Interviewer: Which surface does this antibody Fv cover on ferrous iron transport protein A from Curtobacterium?

Designer: It covers a set of strands, their connecting loops and a proline-rich stretch, where small hydrophobic side chains mix with charged ones. Both the structures and the effects of substitutions come from computer predictions, with nothing measured.

Interviewer: Here is the target: MTDPDLPTTGPSQAALARARALAALDGAELGDRLVVRAHDGDGARDALGELTDRTADTVTIATRRGPVTVRRSDVVAAKPVPPPPPRRARRSEVEPSS

And the starting binder: VH: QVQLQESGPGLVKPSETLSLTCTVSGGSISSGRYIWGWIRQPPGKGLEWIGSIYSSGSTDYNPSLKSRVTISVDTSKNQFSLKMNSMTAADTAVYYCARDIEGYFSDEGGGYGVIFGYWGQGTLVTVSS VL: QSALTQPPSVSGAPGQRVAISCTGSSANGGEFGFVHWYQQLPRTAPKLLIYGDNQRPSGVPDRFSGSQSGTSASLVITGLQPEDEADYFCQSTDSTGEAVVFGTGTKVTVL

A model of the two together, with the target as the first chain:
């Protein structure tokens, strides 16, 4: 018996990606590091960085090129990402109290 | 549809500077907010990103090459270019120019995550004494 | 220099499933953004095959799919066809988001 509705015919990869993305954004705390892909006009772009703000309709990601505010309605995909490696935290980067 | 074509010398002597140009047609470098890149591939080997330039003029470079690479744009000629100093035999490769399939965000803050959707055909550069 | 690690080669008969892994190292990054995949047929430029971990550009058959878990991503080809014989490269960013990192490449051979 074959199932004619196997994943090769479903609409669902984009919808699943979006649902997972919104769940990841809703579960994130401020300061969590994320990558978010969102529509922008006729294209799309990524924002990678720390979640710094959210409203009912938006999230704001602090990227290396500045903050990016993304409307939830534009979200295509999102996921948590690992923090960057620590800066070289040698003695020159840490001021001793003595 | 946008098309990219590399041009420049196919042969460069050791210690000299490579200068390549990518000519863009079917679209304008200045009309969108796209990321333009240079990627190379030594014969029989993998892809290595050299650097990217944004329509704003900002650049990002591969840290291992940054000291000897300059990427620039000439909007009047609809071209962007690569200069790479101090060429050695290890720099022999096919050089590709490419463009991101997306744009970057419209406000002053940047997006990133370059996805090279449009590629030139590539040009072989041989470094030989 | 920094690279995402891929197996050098994989093979399968027509109709079979093959999978290609793409793994970052803790120091080198590359696993810190979405993963993209390129197909490179012999003597041609790379062609974008999968982007954003699992999205297919228009014209790419649905037998190509991508996934990611943690610091590892995979390209899966089901129903392998002779024309799928090519080199495949993954791509992501380093931990800063400033540098593009390619994988080491995988040759797919169709038996």
């Amino acid at each position: 018996m074959t199932d004619p509705d196997l994943p090769t015919t479903g609409p669902s990869q984009a919808a699943l990606a979006r649902a997972r993305a919104l769940a990841a954004l809703d579960g994130a705390e401020l300061g969590d590091r994320l990558v978010v892909r969102a529509h922008d006009g006729d294209g799309a772009r990524d924002a990678l960085g720390e979640l710094t703000d959210r409203t009912a309709d938006t999230v704001t990601i602090a990227t290396r090129r500045g903050p990016v505010t993304v409307r939830r309605s534009d979200v295509v995909a999102a996921k948590p990402v690992p923090p960057p490696p620590p800066r070289r935290a040698r003695r020159s980067e840490v001021e001793p109290s003595s | 549809q946008v098309q990219l074509q590399e041009s420049g010398p196919g042969l460069v002597k050791p210690s000299e500077t490579l200068s390549l140009t990518c000519t863009v047609s079917g679209g304008s470098i200045s009309s969108g907010r796209y990321i333009w890149g240079w990627i190379r591939q030594p014969p029989g080997k993998g892809l290595e990103w050299i650097g990217s330039i944004y329509s704003s003029g900002s650049t990002d470079y591969n840290p291992s090459l940054k000291s000897r690479v300059t990427i620039s744009v000439d909007t009047s000629k609809n071209q962007f270019s690569l200069k790479m100093n101090s060429m050695t035999a290890a720099d022999t490769a096919v050089y590709y120019c490419a463009r991101d399939i997306e744009g970057y965000f419209s406000d002053e803050g940047g997006g990133y995550g370059v996805i090279f959707g449009y590629w030139g055909q590539g040009t072989l550069v041989t470094v030989s004494s | 220099q920094s690279a995402l690690t891929q197996p050098p080669s994989v093979s399968g008969a027509p109709g079979q499933r093959v999978a290609i892994s793409c793994t970052g190292s803790s120091a080198n990054g590359g696993e810190f953004g979405f993963v993209h995949w390129y197909q490179q047929l012999p003597r041609t430029a790379p062609k974008l095959l999968i982007y954003g971990d699992n999205q297919r550009p228009s014209g790419v058959p649905d037998r190509f799919s991508g996934s990611q878990s943690g610091t590892s991503a995979s390209l899966v080809i089901t129903g392998l066809q002779p024309e799928d014989e090519a080199d495949y490269f993954c791509q992501s960013t380093d931990s800063t988001g400033e540098a593009v990192v390619f994988g080491t490449g995988t040759k797919v051979t169709v038996l």

Numbering is sequential along each chain, with HC for heavy and LC for light. Each mutant is compared with the parent sequence, the best so far. What does LC F34→A + LC N54→H do?

Designer: The modelled interaction gets weaker, and no reliable pose emerges. In CDR-L1, F34 lies against target V35, V36, R37, D46, A77 and K79, a patch alanine is probably too small to cover. LC N54 only grazes target Q13, but may contribute too.

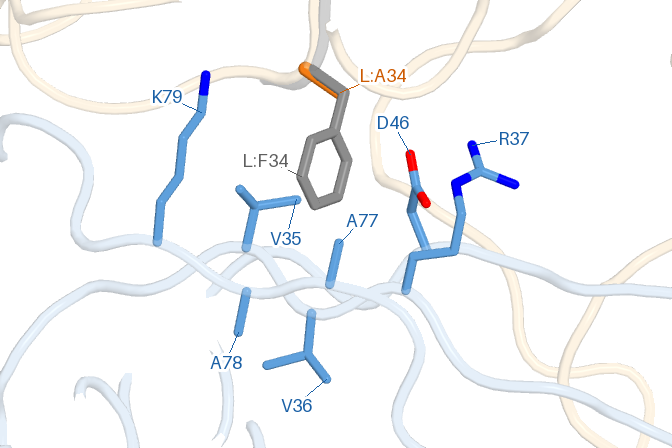
LC F34→A overlaid on the parent pose near target V35, R37 and K79, with the old side chain gray, the new orange and the target blue. Each close-up shows one of several predicted models, with close polar atoms joined by dashes; some don't hold up in repeat predictions, and the text doesn't count them.

Interviewer: And HC G110→A + HC G111→K + LC S95→R?

Designer: The modelled interaction is about unchanged, so the parent stays. The pose shifts, and LC R95 packs on target P85, replacing serine's contacts with target R33 and P84. HC K111 brings a like charge near target R65, perhaps offsetting new hydrogen bonds elsewhere.

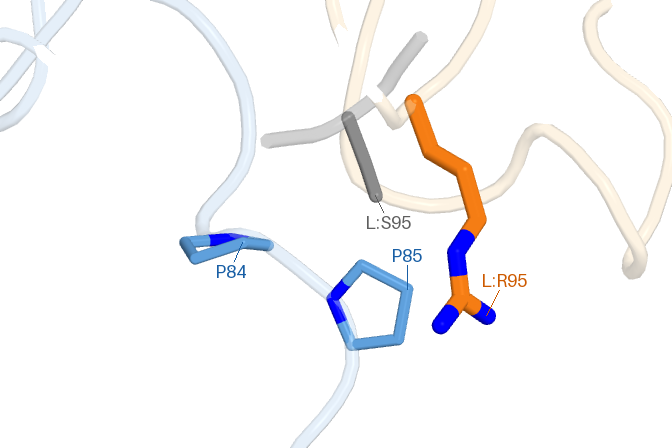
LC S95→R beside target P84 and P85.

Interviewer: What about LC F34→P + LC G97→N?

Designer: The modelled interaction becomes much weaker, with no dependable pose. Proline removes the aromatic ring and constrains the backbone, while asparagine adds bulk where CDR-L3 brushes target L48. Either could matter.

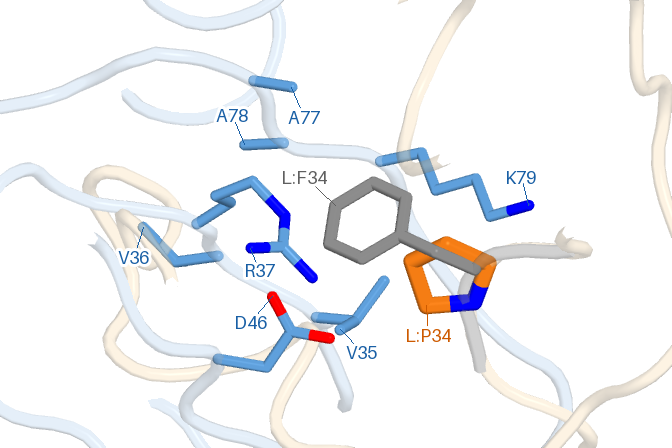
LC F34→P overlaid on the parent pose near target V35, R37 and A77.

Interviewer: How does HC G110→P + LC G33→Q fare?

Designer: It weakens the modelled interaction and leaves the pose uncertain. The LC G33 backbone hydrogen-bonds to target K79, and replacing glycines may disturb both CDR-L1 and CDR-H3.

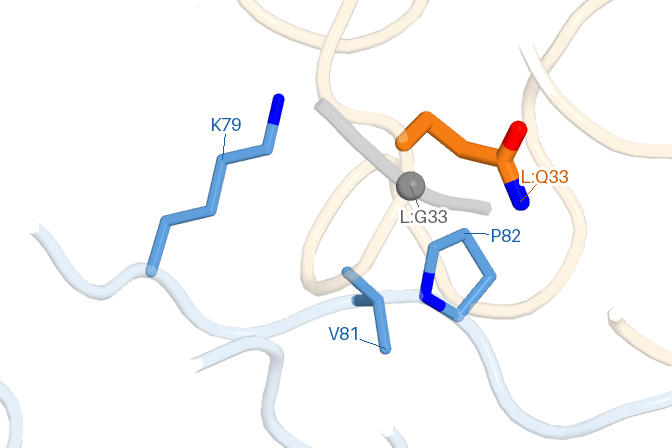
LC G33→Q overlaid on the parent pose near target K79, V81 and P82.

Interviewer: Take HC G110→E + HC G111→Y + LC E98→S.

Designer: The modelled interaction gets far weaker. Without a trustworthy pose I can only infer why: serine cannot keep LC E98's salt bridge to target R64, and two large side chains may crowd CDR-H3.

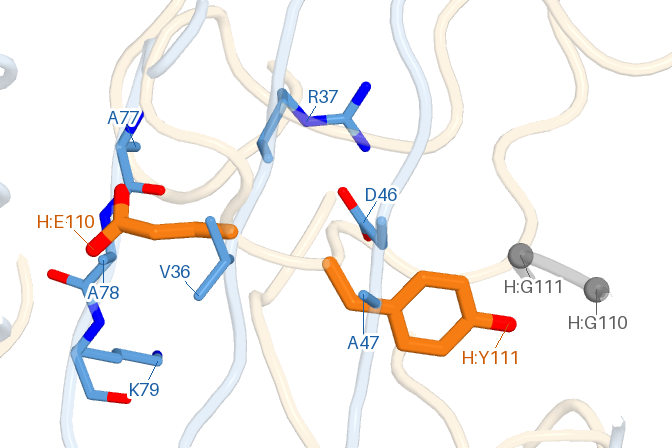
HC G111→Y + HC G110→E overlaid on the parent pose, with target R37, D46 and A47.

Interviewer: What happens with HC E102→Y + LC D53→W?

Designer: A weaker modelled interaction results, with the placement unresolved. HC E102 hydrogen-bonds to the target A44 backbone, and LC D53 pairs with target K79. Bulky aromatics may suit these polar roles poorly.

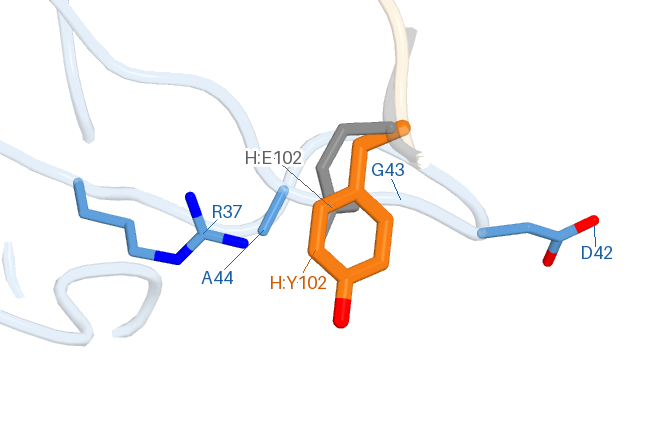
HC E102→Y near target R37, G43 and A44.

Interviewer: And LC F34→Y + LC E98→D?

Designer: The modelled interaction weakens, and the pose is doubtful. Tyrosine adds a hydroxyl at the patch around target V35, while the shorter aspartate may struggle to reach target R64.

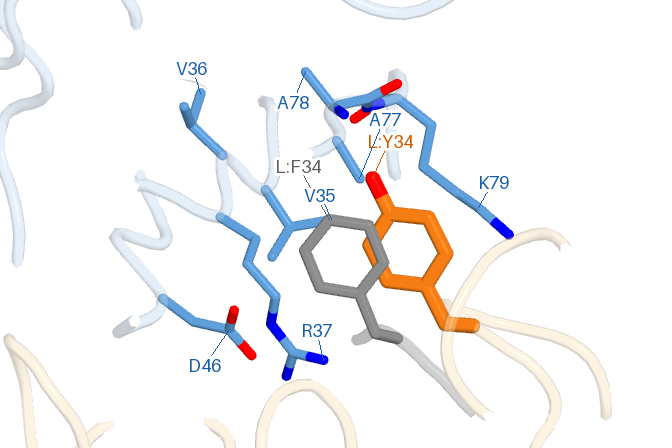
LC F34→Y beside target V35, D46 and A77.

Interviewer: What of HC G32→S + HC S106→T + LC Q55→E?

Designer: The modelled interaction gets stronger, and all three enter the parent sequence. In CDR-H3, T106 hydrogen-bonds to target R45 and, through its backbone, to target D40, where serine had no stable contact. That plausibly helps, though it isn't isolated. HC S32 makes no lasting contact, and LC 55 trades a faint touch on target A17 for one on V76.

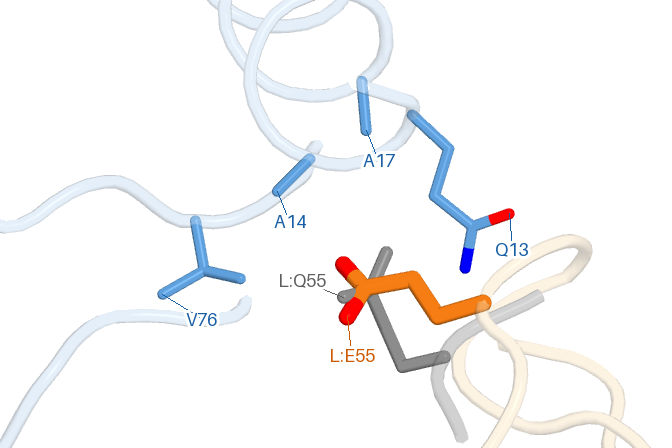
LC Q55→E near target Q13, A17 and V76.

Interviewer: How about HC G111→P + LC F32→Y?

Designer: This makes the modelled interaction much stronger, and both carry forward. HC P111 just brushes target R65, and LC Y32 keeps target P82 but gives up P84 and P85. Elsewhere HC R33 gains a salt bridge to target D42, while LC E98 loses its bridge to target R64. These contacts hardly explain so large a gain, although proline may steady CDR-H3.

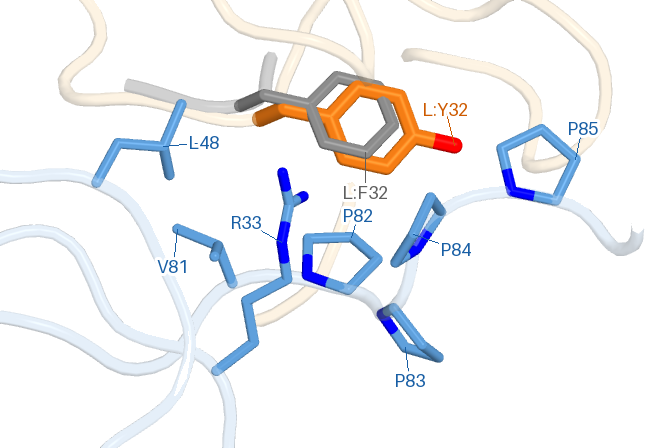
LC F32→Y beside target P82, P84 and P85.

Interviewer: From that parent, what does HC F105→Y + HC Y112→F do?

Designer: The modelled interaction gets much weaker. Lacking the hydroxyl, HC F112 loses hydrogen bonds to the target D46 and L48 backbones and packs only on D46. HC 105 goes from packing on target R37 and D46 to grazing D40, A44 and R45.

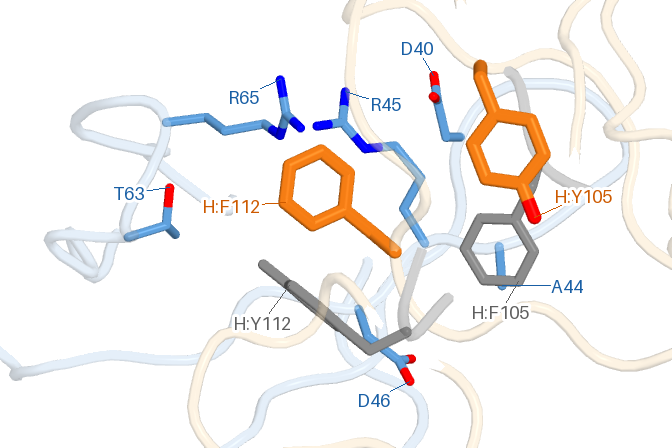
HC Y112→F + HC F105→Y, with the parent overlaid on the new pose, near target R45, D46 and T63.

Interviewer: And HC Y104→F + HC G113→A?

Designer: Here the modelled interaction weakens sharply. The HC 104 ring leaves target R37 and A44 for D40, while HC A113 packs on target D46, which glycine only skimmed. The missing hydroxyl or added methyl may reposition the loop.

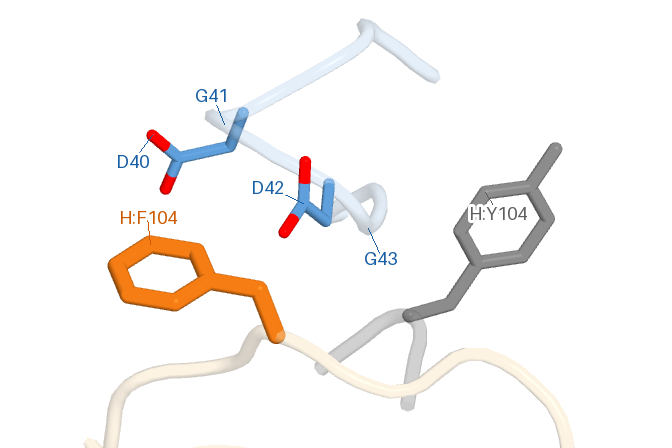
HC Y104→F, with the parent overlaid on the new pose, near target D40, G41 and D42.

Interviewer: What follows from HC Y112→W + LC F34→L?

Designer: A far weaker modelled interaction, without a credible pose. Tryptophan probably cannot reproduce tyrosine's hydrogen bonds to the target backbone, and leucine lacks the flat ring that covers target V35 to R37.

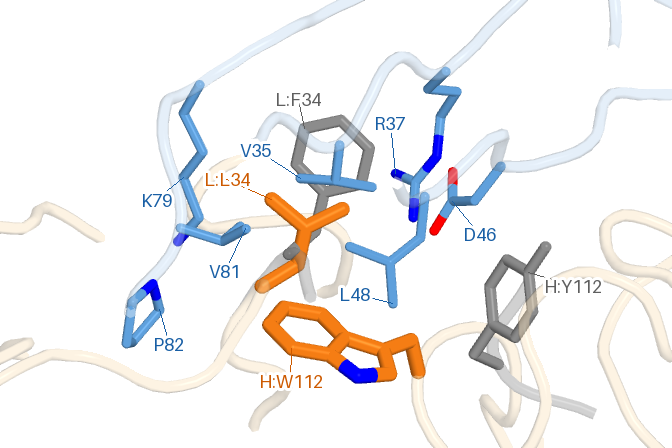
HC Y112→W + LC F34→L near target V35, D46 and L48.

Interviewer: Consider HC P111→V + LC Y32→F.

Designer: The modelled interaction is much weaker. LC F32 still packs on target P82, but HC V111 has no persistent contact, and its neighbor Y112 loses the hydrogen bond to target L48. New salt bridges to target R45 and R64 don't compensate. Proline may help position Y112, though both substitutions remain suspects.

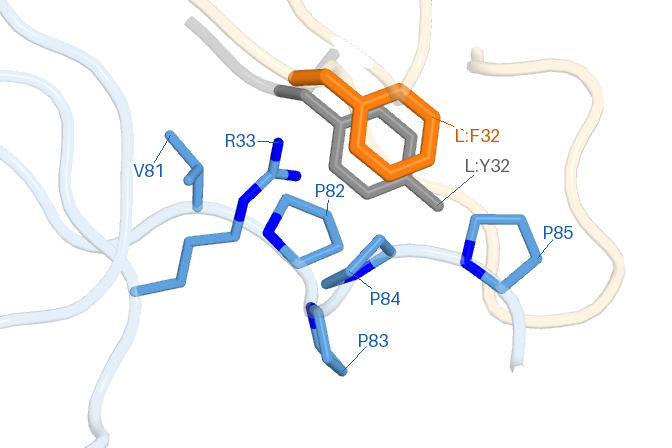
LC Y32→F beside target V81, P82 and P83.

Interviewer: What about HC D60→Q + HC G103→E + LC E31→Y?

Designer: They weaken the modelled interaction greatly. In CDR-H2, neutral Q60 cannot keep the salt bridge to target R65. HC E103 sits near acidic target D40, and LC Y31 only grazes target V81 and P82. The pose shifts, and HC R33 loses its bridge to target D42.

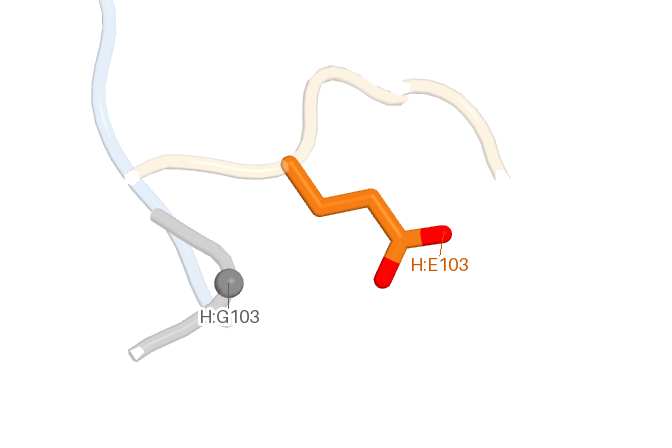
HC G103→E, with no target residue close enough to be drawn.

Interviewer: And HC Y112→F + LC Y32→R?

Designer: The modelled interaction turns far weaker, and no pose is convincing. HC 112 again lacks its hydroxyl, and arginine replaces the ring on target P82, an aromatic-proline pairing that is often favorable.

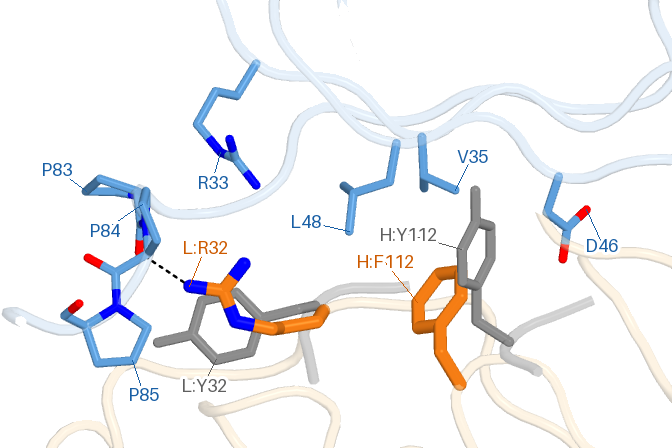
LC Y32→R + HC Y112→F near target D46, L48 and P84.

Interviewer: How does HC G103→N + HC F105→L + LC G33→T do?

Designer: It gives a much weaker modelled interaction. HC L105 trades packing on target R37 and D46 for a backbone hydrogen bond with A44, while HC N103 stays peripheral. LC T33 keeps its bond to target K79 and packs on L48, but HC Y112 loses its bond to that leucine and LC Y32 leaves target P82, suggesting displaced neighbors.

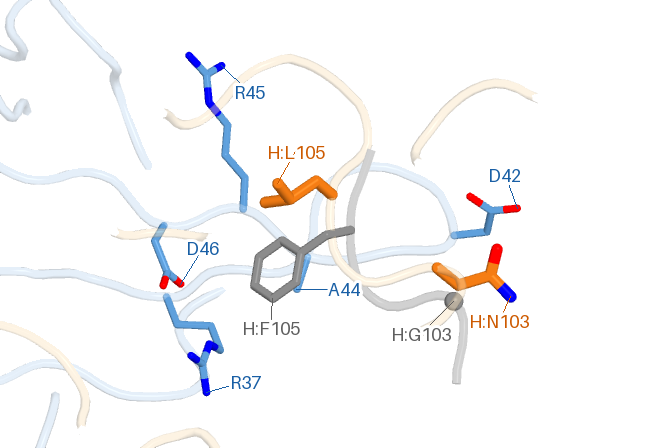
HC F105→L + HC G103→N near target R37, A44 and D46.

Interviewer: Take HC F105→Y + HC G110→F + HC I115→S.

Designer: The modelled interaction gets far weaker. HC Y105 moves from target R37 and D46 to D40, and HC S115, like isoleucine, only skims R37. HC F110 gains packing on target R65, but HC R33's bridge to target D42 disappears, so the rearrangement seems to cost more than it adds.

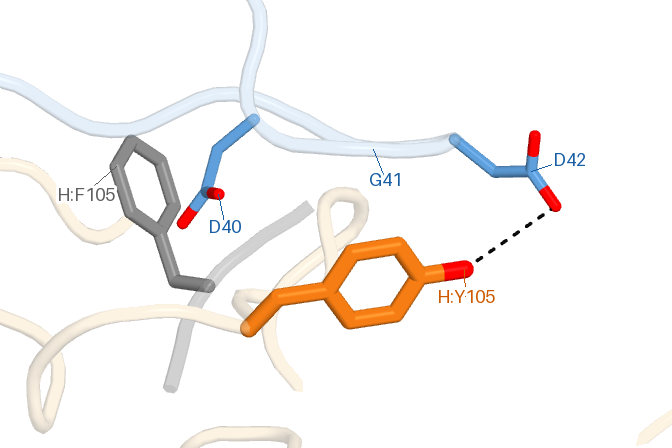
HC F105→Y, with the parent overlaid on the new pose, near target D40, G41 and D42.

Interviewer: And HC G110→Q + LC F34→W + LC D53→E?

Designer: Much weaker is the verdict on the modelled interaction, with no reliable placement. Tryptophan may overfill the site around target V35 and A77. HC G110 and LC D53 have little or no contact in this parent, so their part is unclear.

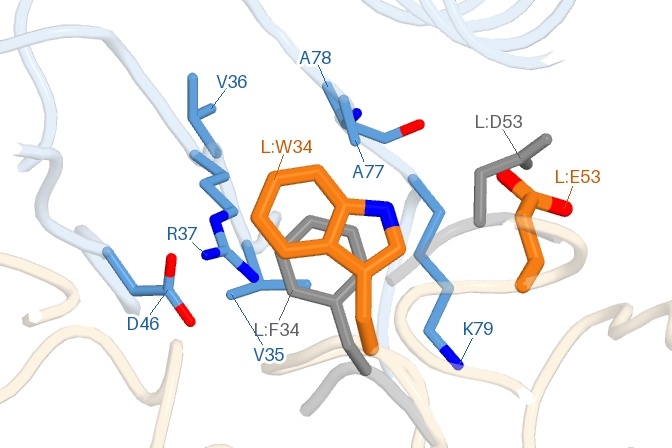
LC F34→W + LC D53→E overlaid on the parent pose, with target V35, R37 and A77.

Interviewer: Which design comes out best overall?

Designer: The one carrying HC G32→S + HC S106→T + HC G111→P + LC F32→Y + LC Q55→E. Its modelled interaction is far stronger than the start's, and its pose is predicted with confidence.

Its sequence is: VH: QVQLQESGPGLVKPSETLSLTCTVSGGSISSSRYIWGWIRQPPGKGLEWIGSIYSSGSTDYNPSLKSRVTISVDTSKNQFSLKMNSMTAADTAVYYCARDIEGYFTDEGGPYGVIFGYWGQGTLVTVSS VL: QSALTQPPSVSGAPGQRVAISCTGSSANGGEYGFVHWYQQLPRTAPKLLIYGDNERPSGVPDRFSGSQSGTSASLVITGLQPEDEADYFCQSTDSTGEAVVFGTGTKVTVL

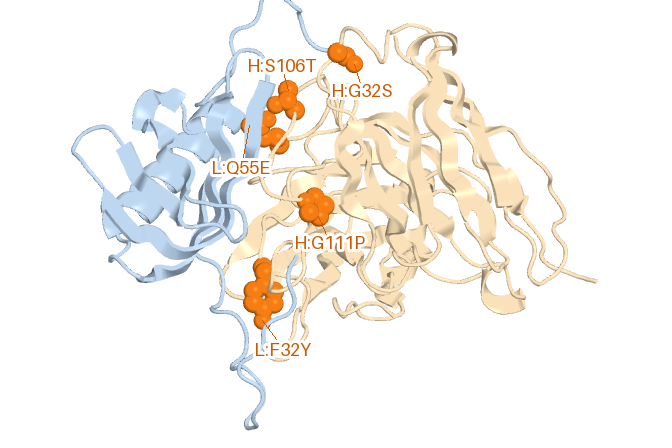
The final complex, target pale blue and binder pale orange, with side chains that differ from the start as orange spheres.

Interviewer: What does this target want from a binder?

Designer: The predictions favor aromatics of particular shapes along its strands: LC F34 over target V35 to R37 and A77, HC Y104 and F105 against target R37, and HC Y112 hydrogen-bonding to the target D46 and L48 backbones. They also favor proline at HC 111 together with LC Y32 on target P82. Around these, HC R33 pairs with target D42, HC D60 and LC E98 pair with target R65, and the LC G33 backbone meets target K79.

Substitutions always come in groups here, so individual roles are inferences. Still, the predictions argue against resizing those rings, changing their hydroxyls, removing the acids facing target R65, or putting large side chains at HC G103, HC G110 and LC G33.